# Side-chain swaps in a nanobody against RecX

The target is the regulatory protein RecX from Anaerolineae, possibly a single domain of it: MLQSKKRVADAIDYLQEQATLDAAYRRDDDIVHYEKIILVLKRMGYRRAVAYLKTEAAIWRAMKRKQEYDLYRVVLNMVLPPK

The starting nanobody, numbered sequentially like the target, is: QVQLVESGGGSVQAGGSLRLSCAASGNTVSEYNMGWFRQAPGKEREGVAALYISTGSTYYADSVKGRFTVSLDNAKNTVYLQMNSLKPEDTALYYCAALDAGLRFRGISDFFFVYWGQGTQVTVSA

All structures and binding effects here come from computer predictions, not measurements.

## D100E, L103F, F111T and Y115W

In the starting nanobody, our first incumbent, D100 forms a salt bridge with the target's K66. L103 rests on target Q67, D70 and L71, F111 on N77 and M78, and Y115 on Y69 and D70. What do these four swaps mean for target engagement?

Probably weaker engagement. The candidate finds no reliable placement, and no single swap can be blamed.

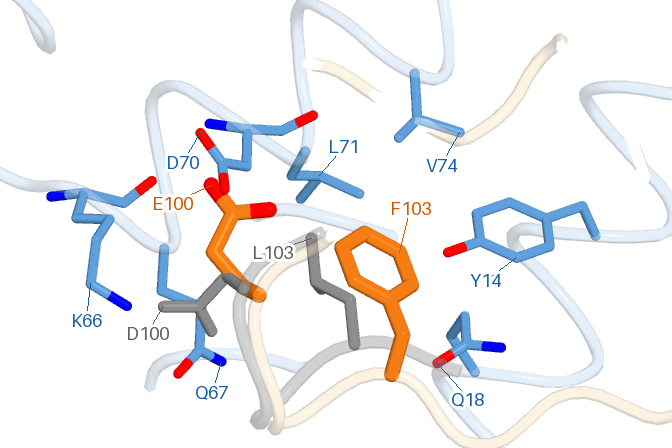
L103F and D100E overlaid on the incumbent's pose near K66, Q67, D70 and L71, with old side chains gray, new ones orange and target residues blue. Only one of the repeated predictions is pictured each time, with dashes for its possible hydrogen bonds; the text counts only contacts that most of the models share.

## G102A, R104K and F112Y

Binder G102 grazes the target's R27 and Q67, R104 pairs with D22 and hydrogen-bonds to Q18, and F112 leans on Y14. Is this candidate a tighter or looser binder than the incumbent?

Looser, by prediction. Although each swap is conservative, together they leave the binding mode uncertain.

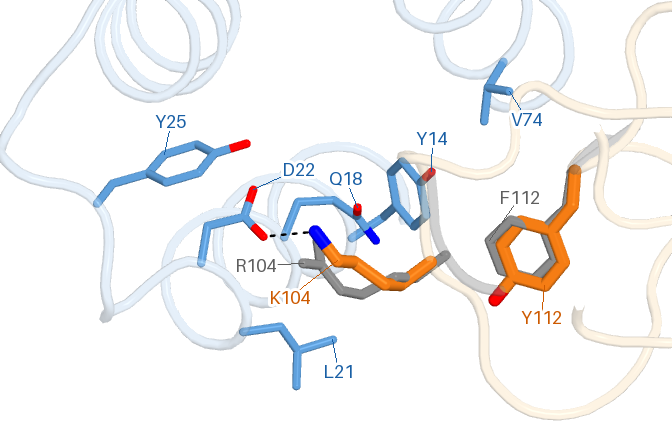
R104K and F112Y beside target Y14, Q18 and D22.

## D100S, R104I and F112G

Binder D100 and R104 form salt bridges with the target's K66 and D22, while F112 covers Y14. Would this candidate outcompete the incumbent?

No, it is predicted to lose. No dependable complex emerges, perhaps because two charge pairs and a ring disappear together.

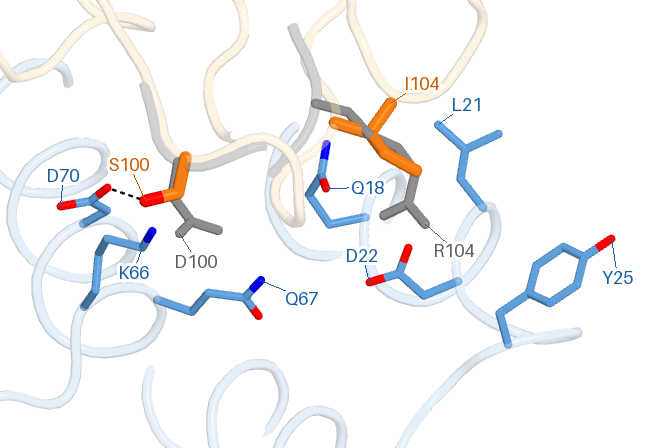
R104I and D100S among target Q18, D22, K66 and D70.

## F112L

The nanobody's F112, in the CDR3 loop, lies against the target's Y14. What does leucine here do to engagement?

Probably much stronger engagement, making this the incumbent. L112 still touches Y14, and binder F105 gains contact with Y14 and Q18. Binder R104 gives up its backbone hydrogen bond to Y14 and its packing on Q18 and L21, and meets Y25. The smaller side chain may let the loop settle with F105 against this helix.

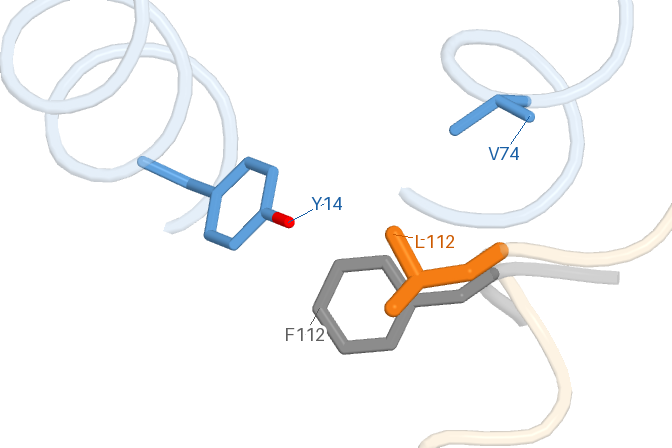
F112L beside target Y14 and V74.

## R104K, F105W, F111N and F113Y

Binder R104 lies on the target's D22 and Y25, and F105 on Y14, Q18, Y34 and V74. F111 covers N77 and M78, and its backbone, like F113's, hydrogen-bonds to N77. Is binding tighter or looser after these swaps?

Looser in the model. K104, W105 and Y113 only brush the target, N111 keeps N77 but loses M78, and binder E31 loses its backbone bond to K66. The cost probably reflects several thinned contacts.

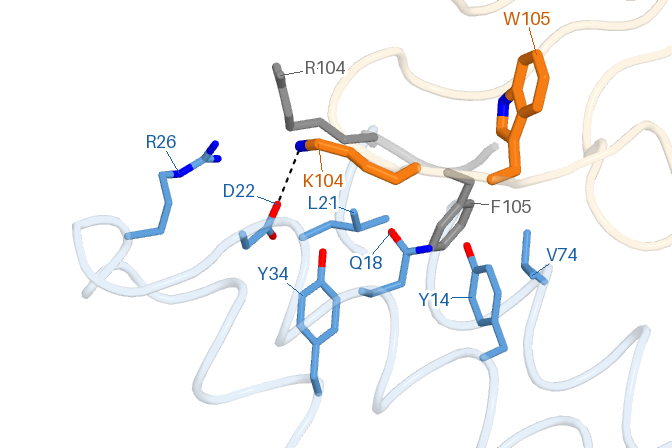
F105W and R104K near target Y14, Q18, D22 and Y34.

## E31D, L99S, I108L and F113W

The backbones of binder E31 and F113 hydrogen-bond to the target's K66 and N77 respectively. L99 touches D70, and I108 has no lasting contact. Would this candidate beat the incumbent?

No, it is expected to lose badly. Its placement is unresolved, so contacts cannot identify the cause.

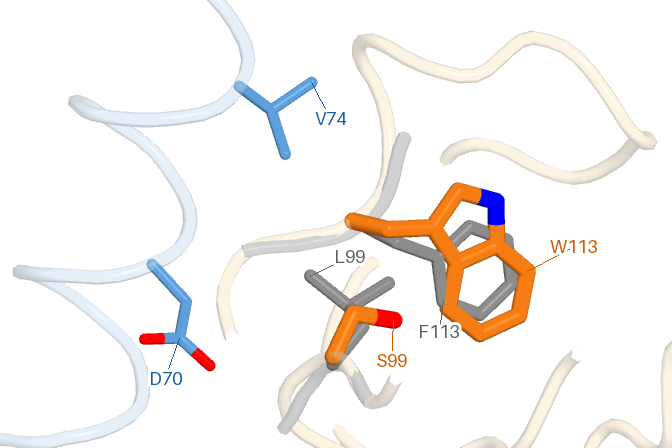
F113W and L99S overlaid on the incumbent's pose near target D70 and V74.

## F111D

Binder F111 spreads its ring over the target's N77 and M78 and hydrogen-bonds to N77 through its backbone. How does aspartate affect engagement?

It probably weakens it. D111 merely skims this patch, and binder F105 slips off Y14 and Q18, despite a new salt bridge from binder E31 to K66. A short, charged group seems a poor partner for methionine.

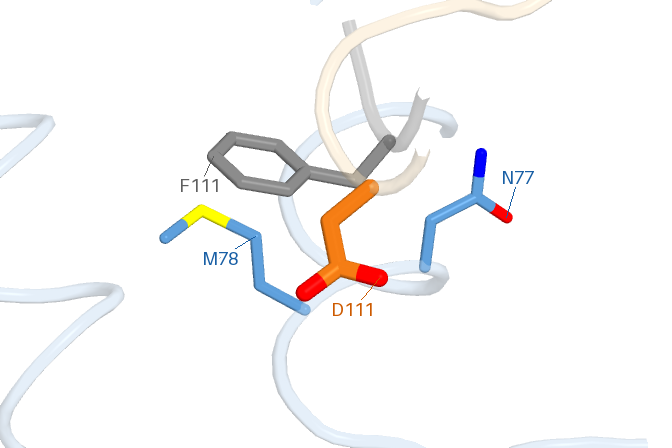
F111D beside target N77 and M78.

## Y32L

Y32, in the nanobody's CDR1, rests against the target's K66. Does leucine give a tighter or looser binder?

Much looser, the model predicts, with no settled binding mode. Tyrosine's flat ring may support the lysine's long chain in a way branched leucine cannot.

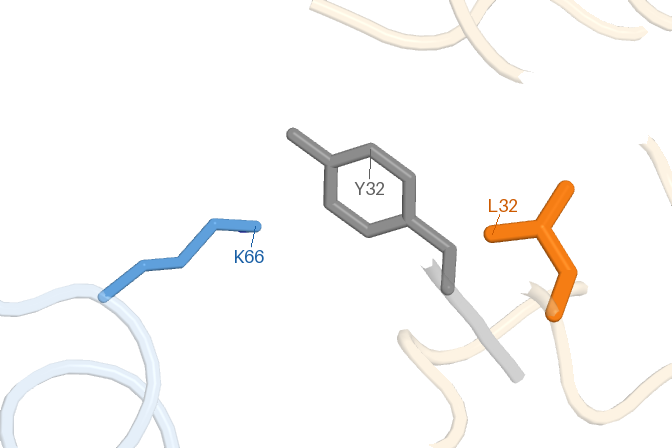
Y32L beside target K66.

## L99I, I108L, S109R and F113W

Binder L99 touches the target's D70 and F113's backbone bonds to N77, while I108 and S109 make no consistent contact. Would this candidate outcompete the incumbent?

Yes, plausibly it would, and it becomes the incumbent. The swapped positions keep the same contacts, while binder R104 gains a backbone bond to Q18 and Y115 loses Y69. That hardly explains the gain. Since I108L and F113W are tolerated here, their earlier loss probably involved E31D or L99S.

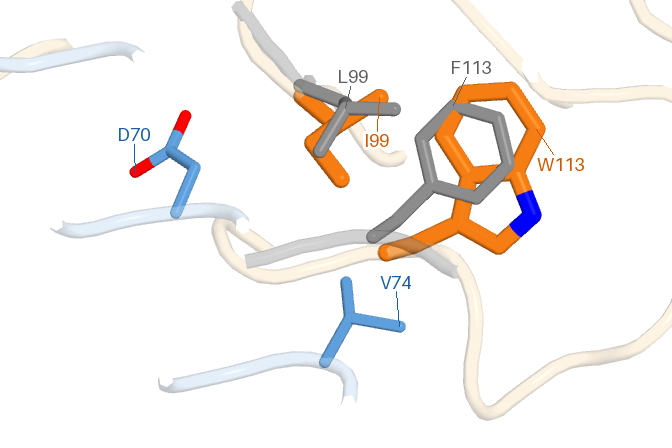
L99I and F113W near target D70 and V74.

## I53T, S54R and T55D

These three residues lie in the nanobody's CDR2, and none touches the target consistently. What happens to engagement when they are swapped?

It probably strengthens, and this candidate takes over as incumbent. The new residues also stay clear of the target, while binder R104 loses its Q18 bond and R106 its contact with L21. The contacts do not account for the improvement.

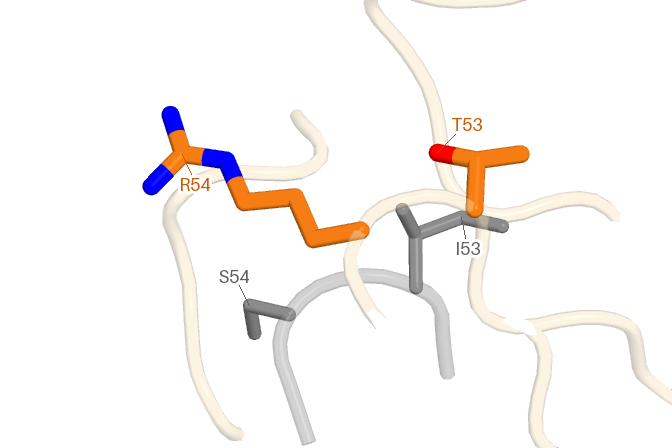
S54R and I53T, with no target residue near enough to show.

## I99F, G102I, L103N and F105L

Binder I99 touches the target's D70, G102 skims D30 and Q67, and L103 covers Q67, D70 and L71. F105 now nestles among Y14, Q18, Y34, L71 and V74. Is this candidate tighter or looser?

Far looser, as modelled, without a credible docked structure. Changing both residues that meet L71 may disrupt the hydrophobic center, though the other swaps could contribute.

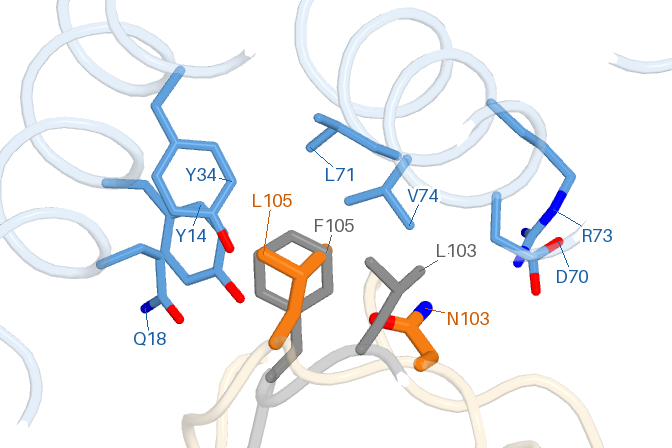
F105L and L103N among target Y14, Y34, D70, L71 and V74.

## Y32W

The ring of binder Y32 lies along the target's K66. Would a tryptophan version outcompete the incumbent?

No, plausibly it would lose. W32 leaves K66 and only grazes D70, and neighboring E31 loses its backbone bond to K66. Given the leucine result, both ring shape and size seem to matter.

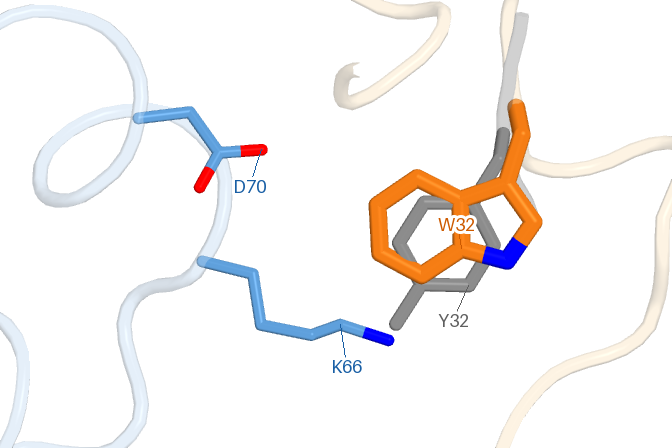
Y32W near target K66 and D70.

## F105Q

Binder F105 spans the target's Y14, Q18, Y34, L71 and V74. What does glutamine here mean for engagement?

Probably much weaker engagement. Q105 retains only Y14. A flexible, polar amide apparently cannot replace a phenyl ring in this largely aromatic and aliphatic hollow.

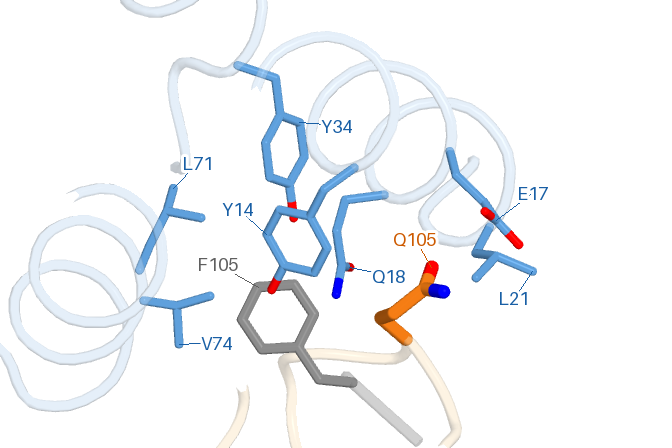
F105Q among target Y14, Q18, Y34, L71 and V74.

## I99Y, D100Q and F105I

Binder I99 touches the target's D70, D100 pairs with K66, and F105 fills the hollow by Y34. Do these swaps tighten or loosen binding?

They are predicted to loosen it greatly, and no trustworthy pose remains. Losing both a salt bridge and the ring is a plausible cause, but the effects cannot be separated.

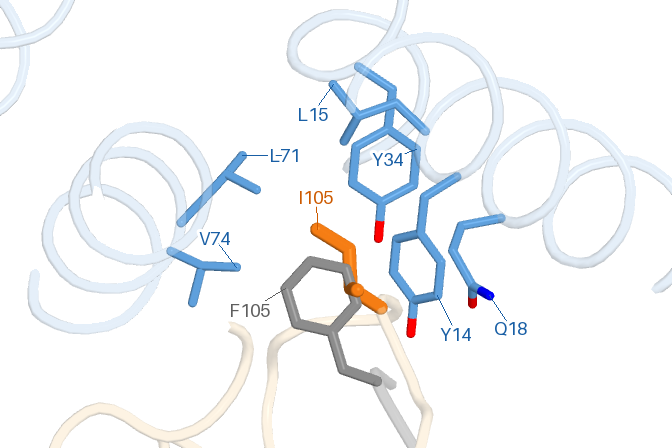
F105I among target Y14, Y34, L71 and V74.

## G102H, R104H, F105N and R106I

Binder R104 now forms a salt bridge with the target's D28, and F105 occupies the hollow. G102 brushes D30 and Q67, and R106 brushes Y14. Would this candidate displace the incumbent?

No, it is predicted to lose by a wide margin, with its placement uncertain. A polar residue at 105 echoes F105Q, although three other swaps share the suspicion.

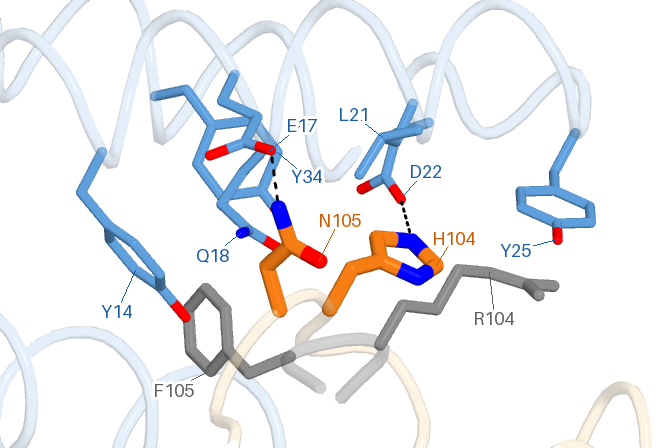
R104H and F105N near target Y14, Q18, D22 and Y34.

## R109L

In the incumbent, R109 has come to rest on the target's Y14. How does leucine change engagement?

It is expected to weaken it. L109 makes no lasting contact. Arginine's reach, and perhaps its positive charge near the aromatic ring, may suit this spot better.

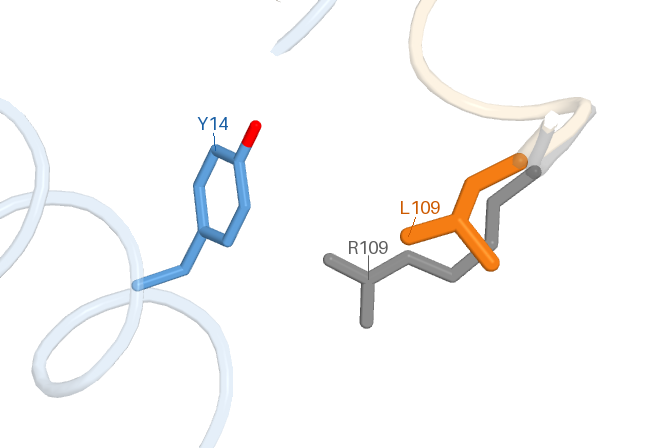
R109L near target Y14.

## E31V, G102I, L103Y and R109K

Binder E31's backbone bonds to the target's K66, G102 skims D30 and Q67, L103 covers Q67, D70 and L71, and R109 meets Y14. Is the result tighter or looser?

Far looser by prediction, with no convincing arrangement of the pair. Added bulk at 102 and 103 may crowd the helix, but neither swap is isolated.

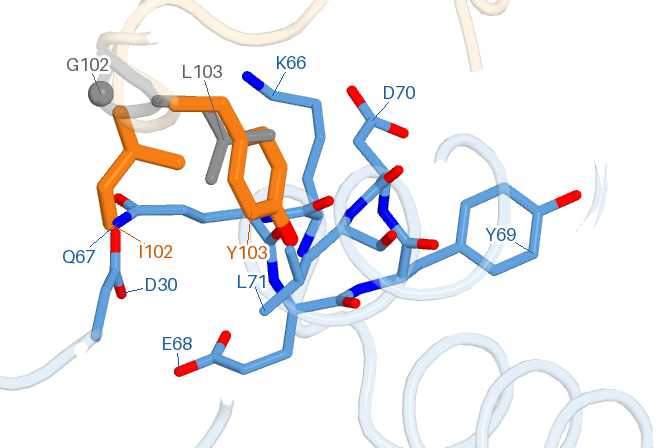
L103Y and G102I overlaid on the incumbent's pose near target D30, Q67, D70 and L71.

## I99Q, F105L and F111D

Binder I99 meets the target's D70, F105 sits in the hollow, and F111 covers N77 and M78. Would this candidate outcompete the incumbent?

No, it is expected to fall far behind, and its binding mode is unclear. F111D is already unfavorable alone in an earlier incumbent, and removing the ring at 105 may compound that.

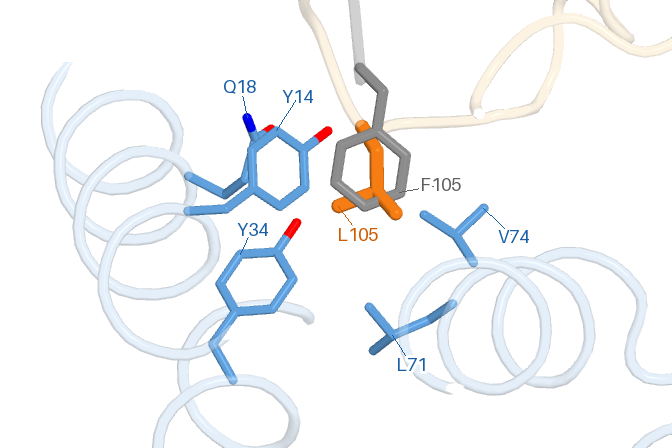
F105L among target Y14, Q18, Y34, L71 and V74.

## L103V

Binder L103 reaches across the target's Q67, D70 and L71. What does the shorter valine do to engagement?

Probably weaker engagement. V103 keeps Q67 and D70 but misses L71, and binder E31 loses its bond to K66. Binder G102 and R106 gain backbone bonds to Q67 and Y14, and F105 gains L15, apparently without compensating. Leucine's extra reach seems to matter.

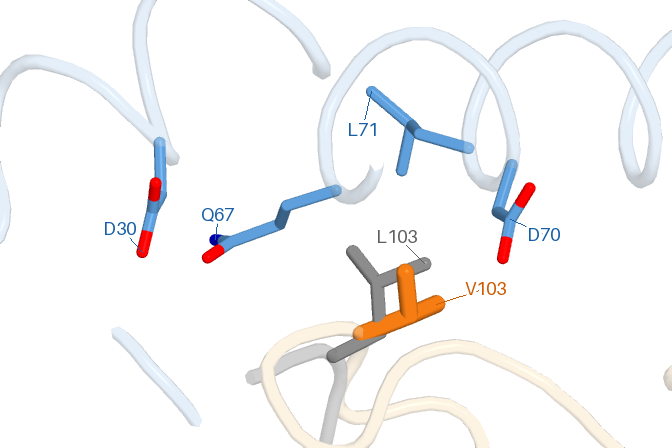
L103V beside target Q67, D70 and L71.

## What RecX wants from a binder

The best design is the last incumbent, carrying I53T, S54R, T55D, L99I, I108L, S109R, F112L and F113W. It is predicted to bind far better than the start, with moderate confidence in its interface.

Its sequence is: QVQLVESGGGSVQAGGSLRLSCAASGNTVSEYNMGWFRQAPGKEREGVAALYTRDGSTYYADSVKGRFTVSLDNAKNTVYLQMNSLKPEDTALYYCAAIDAGLRFRGLRDFLWVYWGQGTQVTVSA

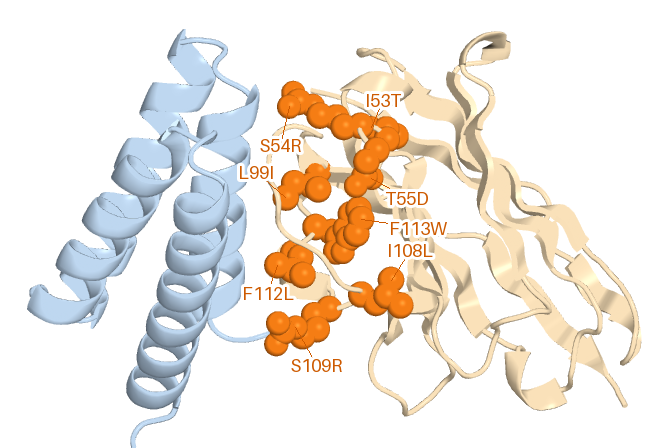
The final complex, with the target pale blue, the binder pale orange and side chains changed from the start as orange spheres.

The predictions favor a CDR3 that lays hydrophobic side chains against the target's helices. Single swaps support phenylalanine at binder 105 for the hollow between Y14, Y34, L71 and V74, leucine at 103 to reach L71, and phenylalanine at 111 over N77 and M78. Against Y14, they favor leucine over phenylalanine at 112 and arginine over leucine at 109. In CDR1, tyrosine at 32 suits K66.

The modelled interface also holds salt bridges from binder D100 to K66 and R104 to D28, backbone bonds from 31 to K66 and from 111 and 113 to N77, and contacts from I99, V114 and Y115 to D70. These are not tested individually, and the CDR2 gain remains unexplained.

The predictions argue against polar residues at 105 or 111, shortening 103 or 109, and putting leucine or tryptophan at 32.